Our starting design was a minibinder of 92 residues, modelled against ribosome-associated translation inhibitor RaiA from Ignavibacteriota.

Here is the target: MNIRITSRKFKAKESLKDFLRSEIKSLERFNDQIMDCNVVLSFTHLKDSIKTAEFIIKLPKHTITVSVSSDEFEKSVTLAIDKIVKQLVKVKTKKHNRKKVEPKGDVDED

And here is the starting binder: SMAEEMEEIRRRLEELRRSKLPELEILVGARRIMQDAIKIALEAGVDGEIIRRILDRQIELAESYRSRKRLLDAVEELAETAFSEVEKKMAQ

Predicted starting complex, target first:
């Protein structure tokens, strides 16, 4: 699995990048076919500082994209990883999916 | 065996409770314990909807995290829920 970490307009601490690599490697226990994991870290200086972690996880037939924002990068990362794990579990247990390839009947297409 | 794996997870949780690790390492350790419990449940054939509900609860608890003790108590409860489902599968 290839891991790429990008921080927009700031220099991420090495400890944060080590944390990210460790968290990303933990995903392999749920899916051994992950090819790429791209992470974009960003923040906005506001009264409550919004720190965002975006993940793009590429599988042979799927792409999982998750973005989480919070007041700490580590919190954003941990919540994003939890959501990625949930999606990896959903892929593995397909027969309980609501829909596979069919569009929702009540959804208007743009 | 799955029974031995579940006991190992219980030991790891107890070690984490007694540890003096920083809050981030407690958070990471607790979440890894939960991931291991979910992996066991998947291997045992526990229904995916049940597993996804446990994961939803974990996400909710992580978002409302307030203390080390409450985090570890919640993770223990969720892990034991997963283990109960594993034991039901093993009894079949």
């Amino acid at each position: 699995m290839n891991i790429r970490i990008t921080s927009r307009k700031f220099k991420a601490k090495e400890s944060l990048k080590d944390f990210l690599r460790s968290e990303i490697k933990s995903l392999e226990r749920f899916n051994d076919q992950i090819m790429d994991c791209n992470v974009v870290l960003s923040f906005t200086h506001l009264k409550d500082s919004i720190k965002t972690a975006e993940f793009i996880i590429k599988l042979p037939k799927h792409t999982i994209t998750v973005s989480v924002s919070s007041d700490e990068f580590e919190k954003s990362v941990t919540l994003a990883i939890d959501k990625i794990v949930k999606q990896l579990v959903k892929v593995k247990t397909k027969k309980h999916n609501r829909k596979k390839v069919e569009p929702k009947g009540d959804v208007d297409e743009d | 065996s799955m029974a031995e794996e579940m006991e190992e997870i219980r030991r790891r949780l107890e070690e984490l409770r007694r540890s003096k690790l920083p809050e981030l390492e407690i958070l990471v350790g607790a979440r890894r314990i939960m991931q291991d419990a979910i992996k066991i449940a998947l291997e045992a054939g526990v229904d995916g909807e049940i597993i996804r509900r446990i994961l939803d609860r974990q996400i909710e608890l992580a978002e409302s995290y307030r203390s080390r003790k409450r985090l570890l108590d919640a993770v223990e409860e969720l892990a034991e829920t997963a283990f109960s489902e594993v034991e039901k599968k093993m009894a079949q």

Every structure was predicted, and every effect was computed from the modelled interface rather than measured.

The binder laid its second and third helices across a helical face of RaiA. Helix 2 ran from the target's Phe19, past Glu23 and Arg29, to Phe30. Helix 3 followed the target from Leu79 to Thr93, passing Asp82, Lys86 and Val89. Each change was made to the best design so far, which we'll call the baseline, and judged against it.

## Design 1: Val28→Ser

We begin in helix 2, where Val28→Ser lowered predicted affinity. Valine had rested against the target's Phe19, whereas serine found no steady partner, and the binder's Arg32 lost its salt bridge to the target's Glu23. A small polar group was probably a poor cover for the aromatic ring.

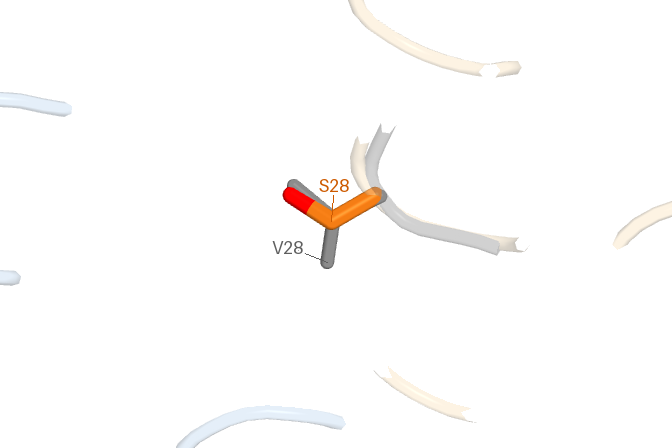
Val28→Ser, with the old binder laid onto the new pose, the old side chain gray and the new orange; target residues, blue in close-ups, are too distant to appear. These views use one predicted model apiece and draw its polar contacts as dashes; some don't hold up in repeat predictions, and the text doesn't count them.

## Design 2: Leu27→His

One position earlier, Leu27→His left predicted affinity about the same. Leucine had only grazed the target's Thr78, and histidine made no lasting contact, so there seemed to be little to lose. The baseline stood.

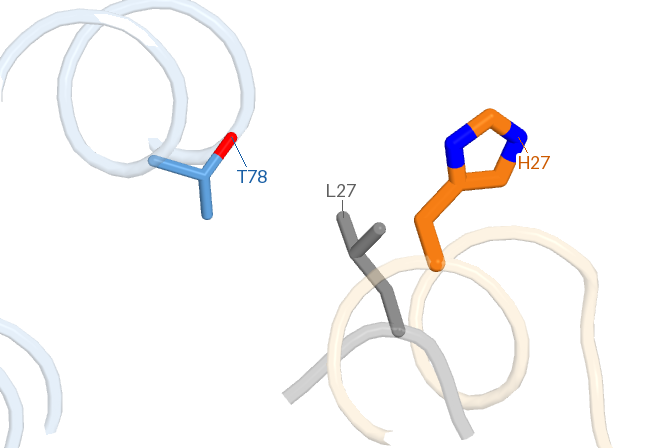
Leu27→His beside the target's Thr78.

## Design 3: Leu55→His

With Leu55→His, in helix 3, predicted affinity fell sharply. Leucine had nestled among the target's Val85, Lys86 and Val89; with histidine, the binder could not be placed reliably. Two valines and the carbon chain of a lysine make a greasy surface, which likely suited a polar ring badly.

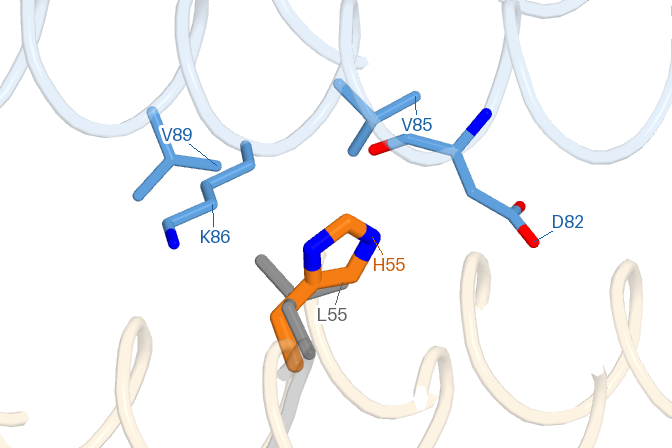
Leu55→His among the target's Asp82, Val85, Lys86 and Val89.

## Design 4: Leu27→Gln

Back in helix 2, Leu27→Gln made no real difference to predicted affinity and was set aside. Like histidine, glutamine gave up a faint touch on the target's Thr78 and held on to nothing new. With both polar replacements tolerated, this position looked peripheral.

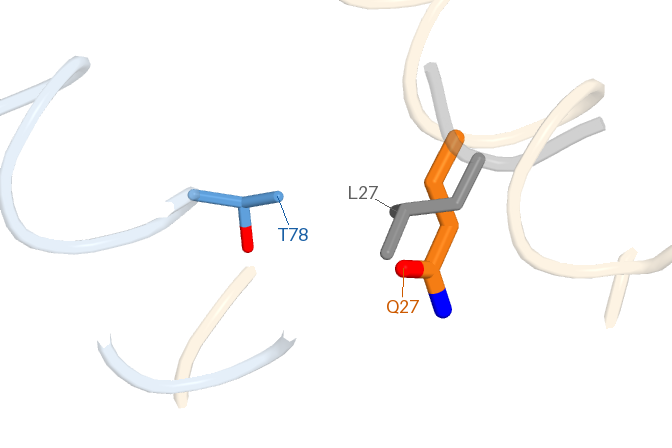
Leu27→Gln near the target's Thr78.

## Design 5: Arg31→Asp

Reversing a charge in helix 2 with Arg31→Asp brought a large fall in predicted affinity. Arginine had formed salt bridges with the target's Glu23 and Asp82 and a hydrogen bond to the backbone of its Thr78. The variant had no dependable bound arrangement, plausibly because aspartate was repelled by those two acids.

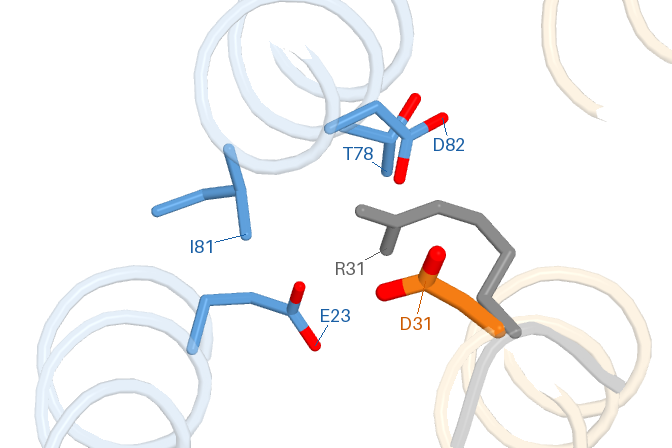
Arg31→Asp laid onto the earlier design's pose, with the target's Glu23, Thr78, Ile81 and Asp82.

## Design 6: Leu55→Lys

Predicted affinity fell steeply with Leu55→Lys. Where leucine had fitted against the target's Val85, Lys86 and Val89, lysine left the binder's placement uncertain. Burying a positive charge beside another lysine would be costly, but since histidine also fared badly, the shared problem was probably the loss of a well-fitting nonpolar side chain.

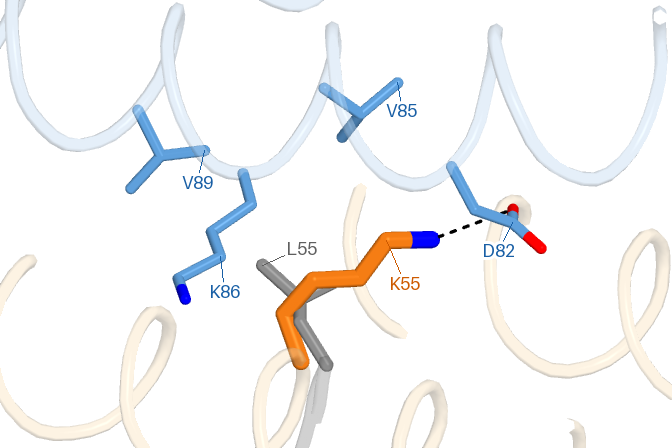
Leu55→Lys with the target's Asp82, Val85, Lys86 and Val89.

## Design 7: Arg52→Phe

A turn earlier in helix 3, Arg52→Phe kept predicted affinity roughly level. Arginine had lain along the target's Lys90 and hydrogen-bonded to its Thr93. Phenylalanine dropped that bond and leaned on the target's Lys86 and Lys90, apparently an even trade. The starting design remained the baseline.

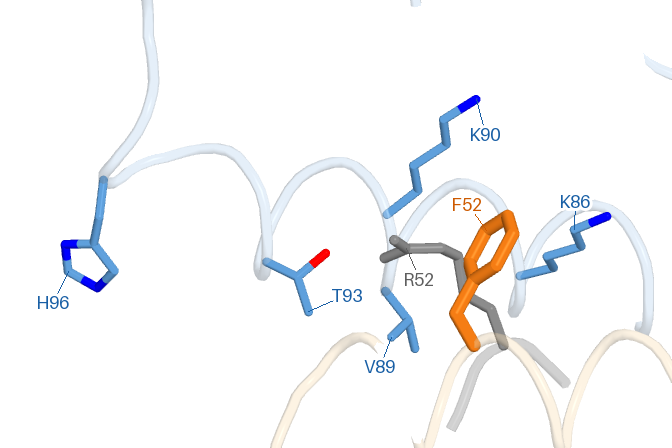
Arg52→Phe with the target's Lys86, Val89, Lys90 and Thr93.

## Design 8: Arg52→Leu

At the same position, Arg52→Leu raised predicted affinity and became the baseline. Leucine also gave up the hydrogen bond, but settled against the target's Val89, Lys90 and Thr93. Removing a positive charge near lysines could hardly be the whole story, because phenylalanine had done that too. Leucine's shape may have fitted better beside the valine.

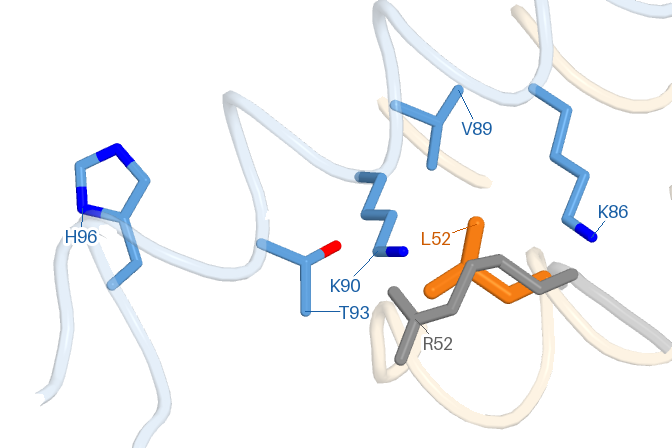
Arg52→Leu with the target's Lys86, Val89, Lys90 and Thr93.

## Design 9: Asp56→Pro

Asp56→Pro, within helix 3, sent predicted affinity far down. Aspartate had lain against the target's Lys86 and formed a salt bridge with it; proline scarcely reached it. The binder's Leu55, Gln58 and Ile59 also lost contacts with the target's Val85, Asp82 and Lys83, respectively. Proline lacks the backbone hydrogen that helices rely on, so a distorted helix could explain this spreading damage.

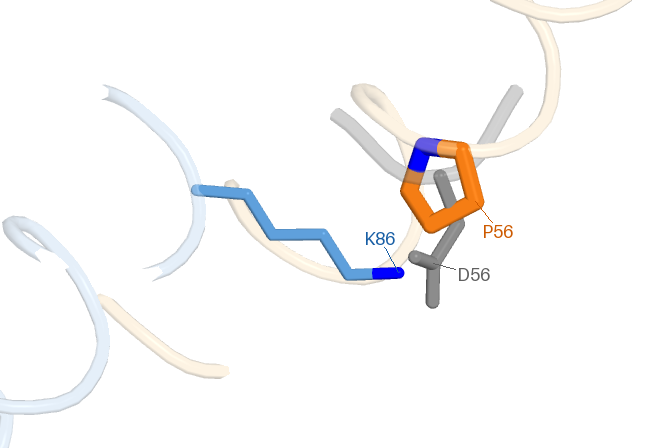
Asp56→Pro opposite the target's Lys86.

## Design 10: Leu42→Phe

Predicted affinity fell when Leu42→Phe enlarged a side chain in helix 2. The ring kept leucine's contacts with the target's Phe30 and Val89 and added its Lys92. Other contacts appeared along that helix, but the binder's Asp36 lost its salt bridge to the target's Arg29, and the binder's Asp56 sat less snugly against the target's Lys86. The extra bulk may have shifted the fit.

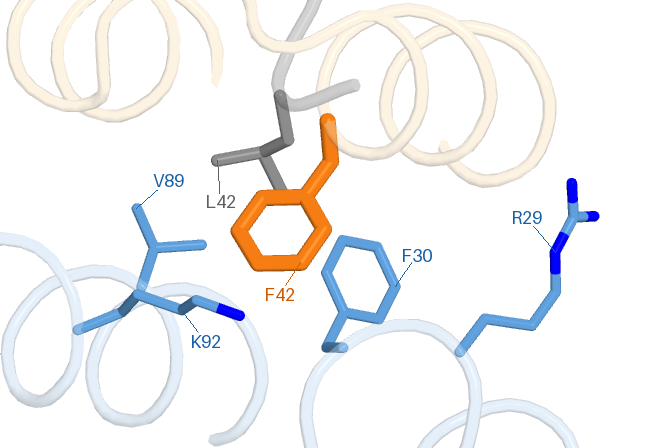
Leu42→Phe among the target's Arg29, Phe30, Val89 and Lys92.

## Design 11: Ile59→Met

In helix 3, Ile59→Met reduced predicted affinity. Isoleucine had touched the target's Asp82, Lys83 and Lys86 in the baseline. Methionine lost the last of these, and the salt bridge from the binder's Glu63 to the target's Lys83 went too. The branched, less flexible isoleucine perhaps held this stretch in place better.

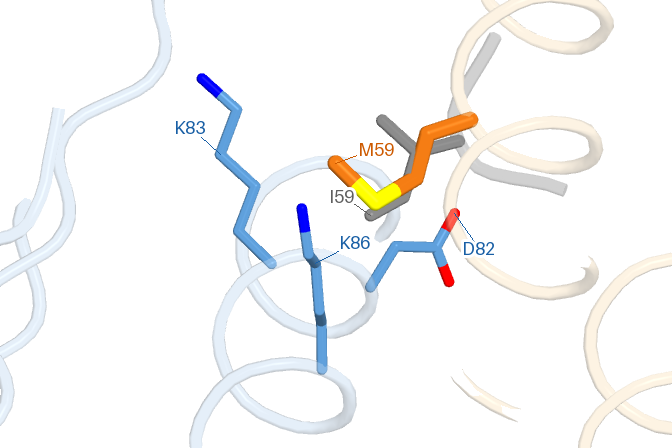
Ile59→Met with the target's Asp82, Lys83 and Lys86.

## Design 12: Val28→Tyr

After Val28→Tyr, predicted affinity was essentially unchanged, and valine stayed. Tyrosine kept the contact with the target's Phe19 and reached its Thr78. Meanwhile, the binder's Leu24 left the target's Glu74, and the binder's Gln58 lost its hydrogen bond to the target's Asp82. Taken with serine, this suggested that covering the target's ring mattered more than adding bulk.

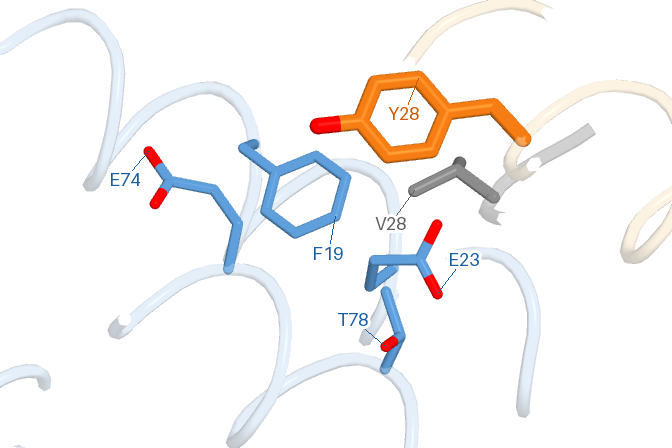
Val28→Tyr with the target's Phe19, Glu23, Glu74 and Thr78.

## Design 13: Lys39→Leu

With Lys39→Leu in helix 2, predicted affinity rose, and the change joined Leu52 in the baseline. Lysine had lain against the target's Arg29, putting like charges together. Leucine kept that contact and added the target's Phe30, so it probably both eased repulsion and covered more nonpolar surface.

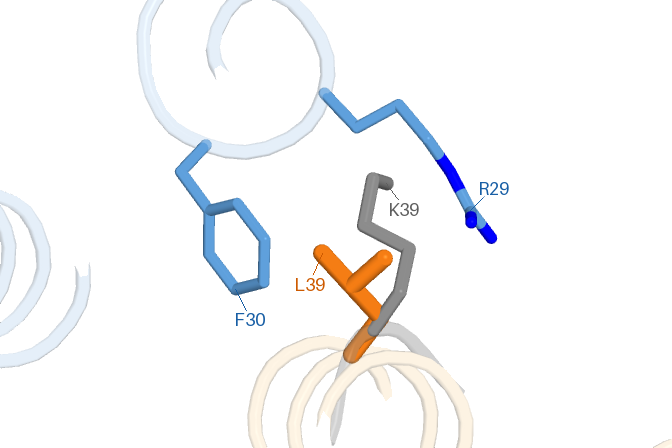
Lys39→Leu beside the target's Arg29 and Phe30.

## Design 14: Leu42→Ile

Leu42→Ile hardly moved predicted affinity and was not kept. Isoleucine held the target's Phe30 but let go of its Val89, which the binder's Ile51 picked up. Elsewhere, the binder gained a contact with the target's Thr93 and lost one with its Lys75. A side chain of leucine's size seemed easier to accommodate here than phenylalanine.

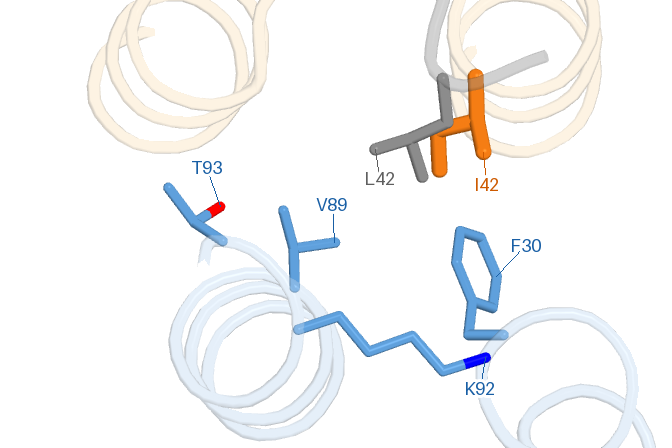
Leu42→Ile with the target's Phe30, Val89, Lys92 and Thr93.

## Design 15: Asp36→Leu

Predicted affinity held steady with Asp36→Leu in helix 2, so the baseline did too. Aspartate's salt bridge to the target's Arg29 gave way to a glancing touch, while the binder's Ile51 gained contact with the target's Val89. Either the bridge was worth little, as is common for those exposed to water, or the gain offset its loss.

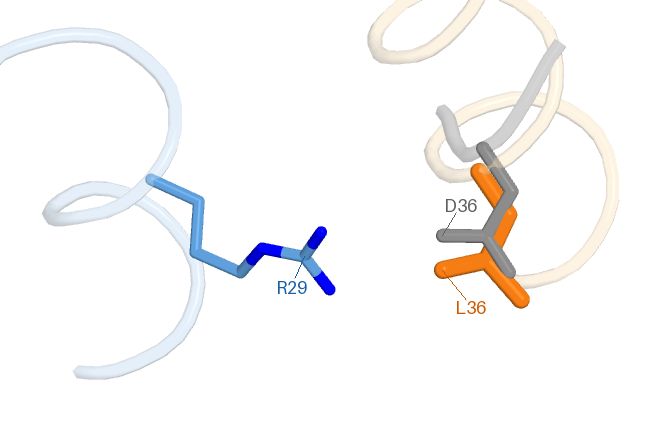
Asp36→Leu near the target's Arg29.

## Design 16: Arg31→Ser

Arg31→Ser lifted predicted affinity and was carried into the baseline. Arginine had bridged to the target's Glu23 and pressed against its Thr78, Ile81 and Asp82; serine simply hydrogen-bonded to that aspartate. A turn along helix 2, however, the binder's Gln35 gained hydrogen bonds to the target's Ser26 and Arg29 and contact with its Val85. Removing the large charged group may have let the helix settle more comfortably.

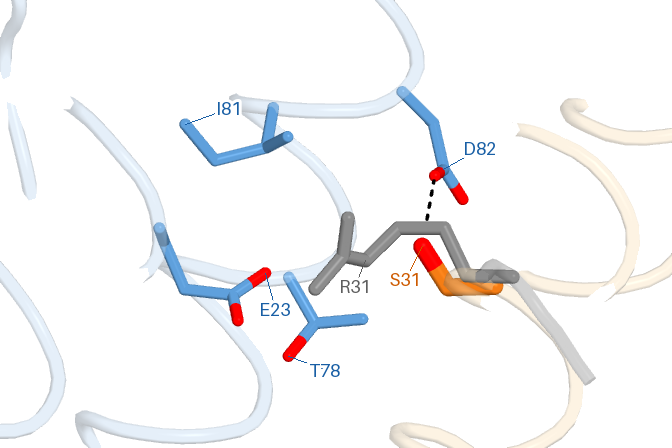
Arg31→Ser with the target's Glu23, Thr78, Ile81 and Asp82.

## Design 17: Ser31→Met

Ser31→Met left predicted affinity about where it was, and serine stayed. Methionine traded the hydrogen bond for close contact with the target's Thr78 and Asp82. The binder's Gln35 lost its new hydrogen bonds, while its Leu24, Ile38 and Gln58 gained contacts. So neither small size nor those bonds seemed essential; what serine and methionine shared was a lack of charge.

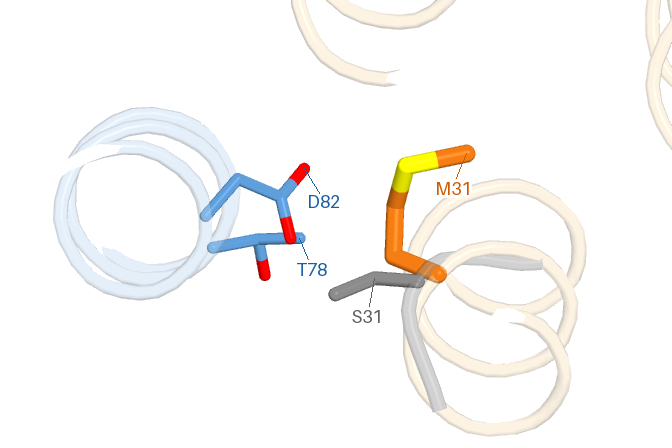
Ser31→Met beside the target's Thr78 and Asp82.

## What the predictions favored

The best overall was design 16, which combined Arg52→Leu, Lys39→Leu and Arg31→Ser. Its interface was modelled with confidence, and its predicted affinity was far above that of the start.

Here is its sequence: SMAEEMEEIRRRLEELRRSKLPELEILVGASRIMQDAILIALEAGVDGEIILRILDRQIELAESYRSRKRLLDAVEELAETAFSEVEKKMAQ

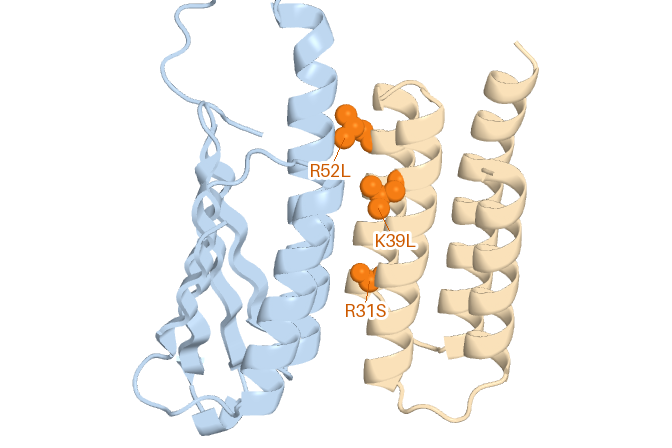
The final complex, with the target pale blue, the binder pale orange and the changed side chains Ser31, Leu39 and Leu52 as orange spheres.

So what did this target want? Chiefly, the predictions favored aliphatic side chains over its Phe30, Val85, Val89 and the neighboring lysine stems. On the binder, that meant Leu55 at the center, leucine at 39 and 52, leucine or isoleucine at 42, and isoleucine at 59. Binder position 28 did best with something that covered the target's Phe19, either valine or tyrosine.

Facing the target's Asp82, the predictions favored an uncharged residue at binder position 31, even though arginine had offered salt bridges. The binder's Arg32, Gln35, Asp56, Gln58 and Glu63 supplied polar contacts in the final model, though no design isolated the worth of those bonds. Its positions 27 and 36 tolerated the replacements tried.

Within the binder, the predictions argued against polar or charged groups at 55, an acid at 31 and proline at 56, and less strongly against serine at 28, phenylalanine at 42 and methionine at 59. Each rise in predicted affinity came from replacing a long, positively charged side chain with a neutral one that appeared to fit its site.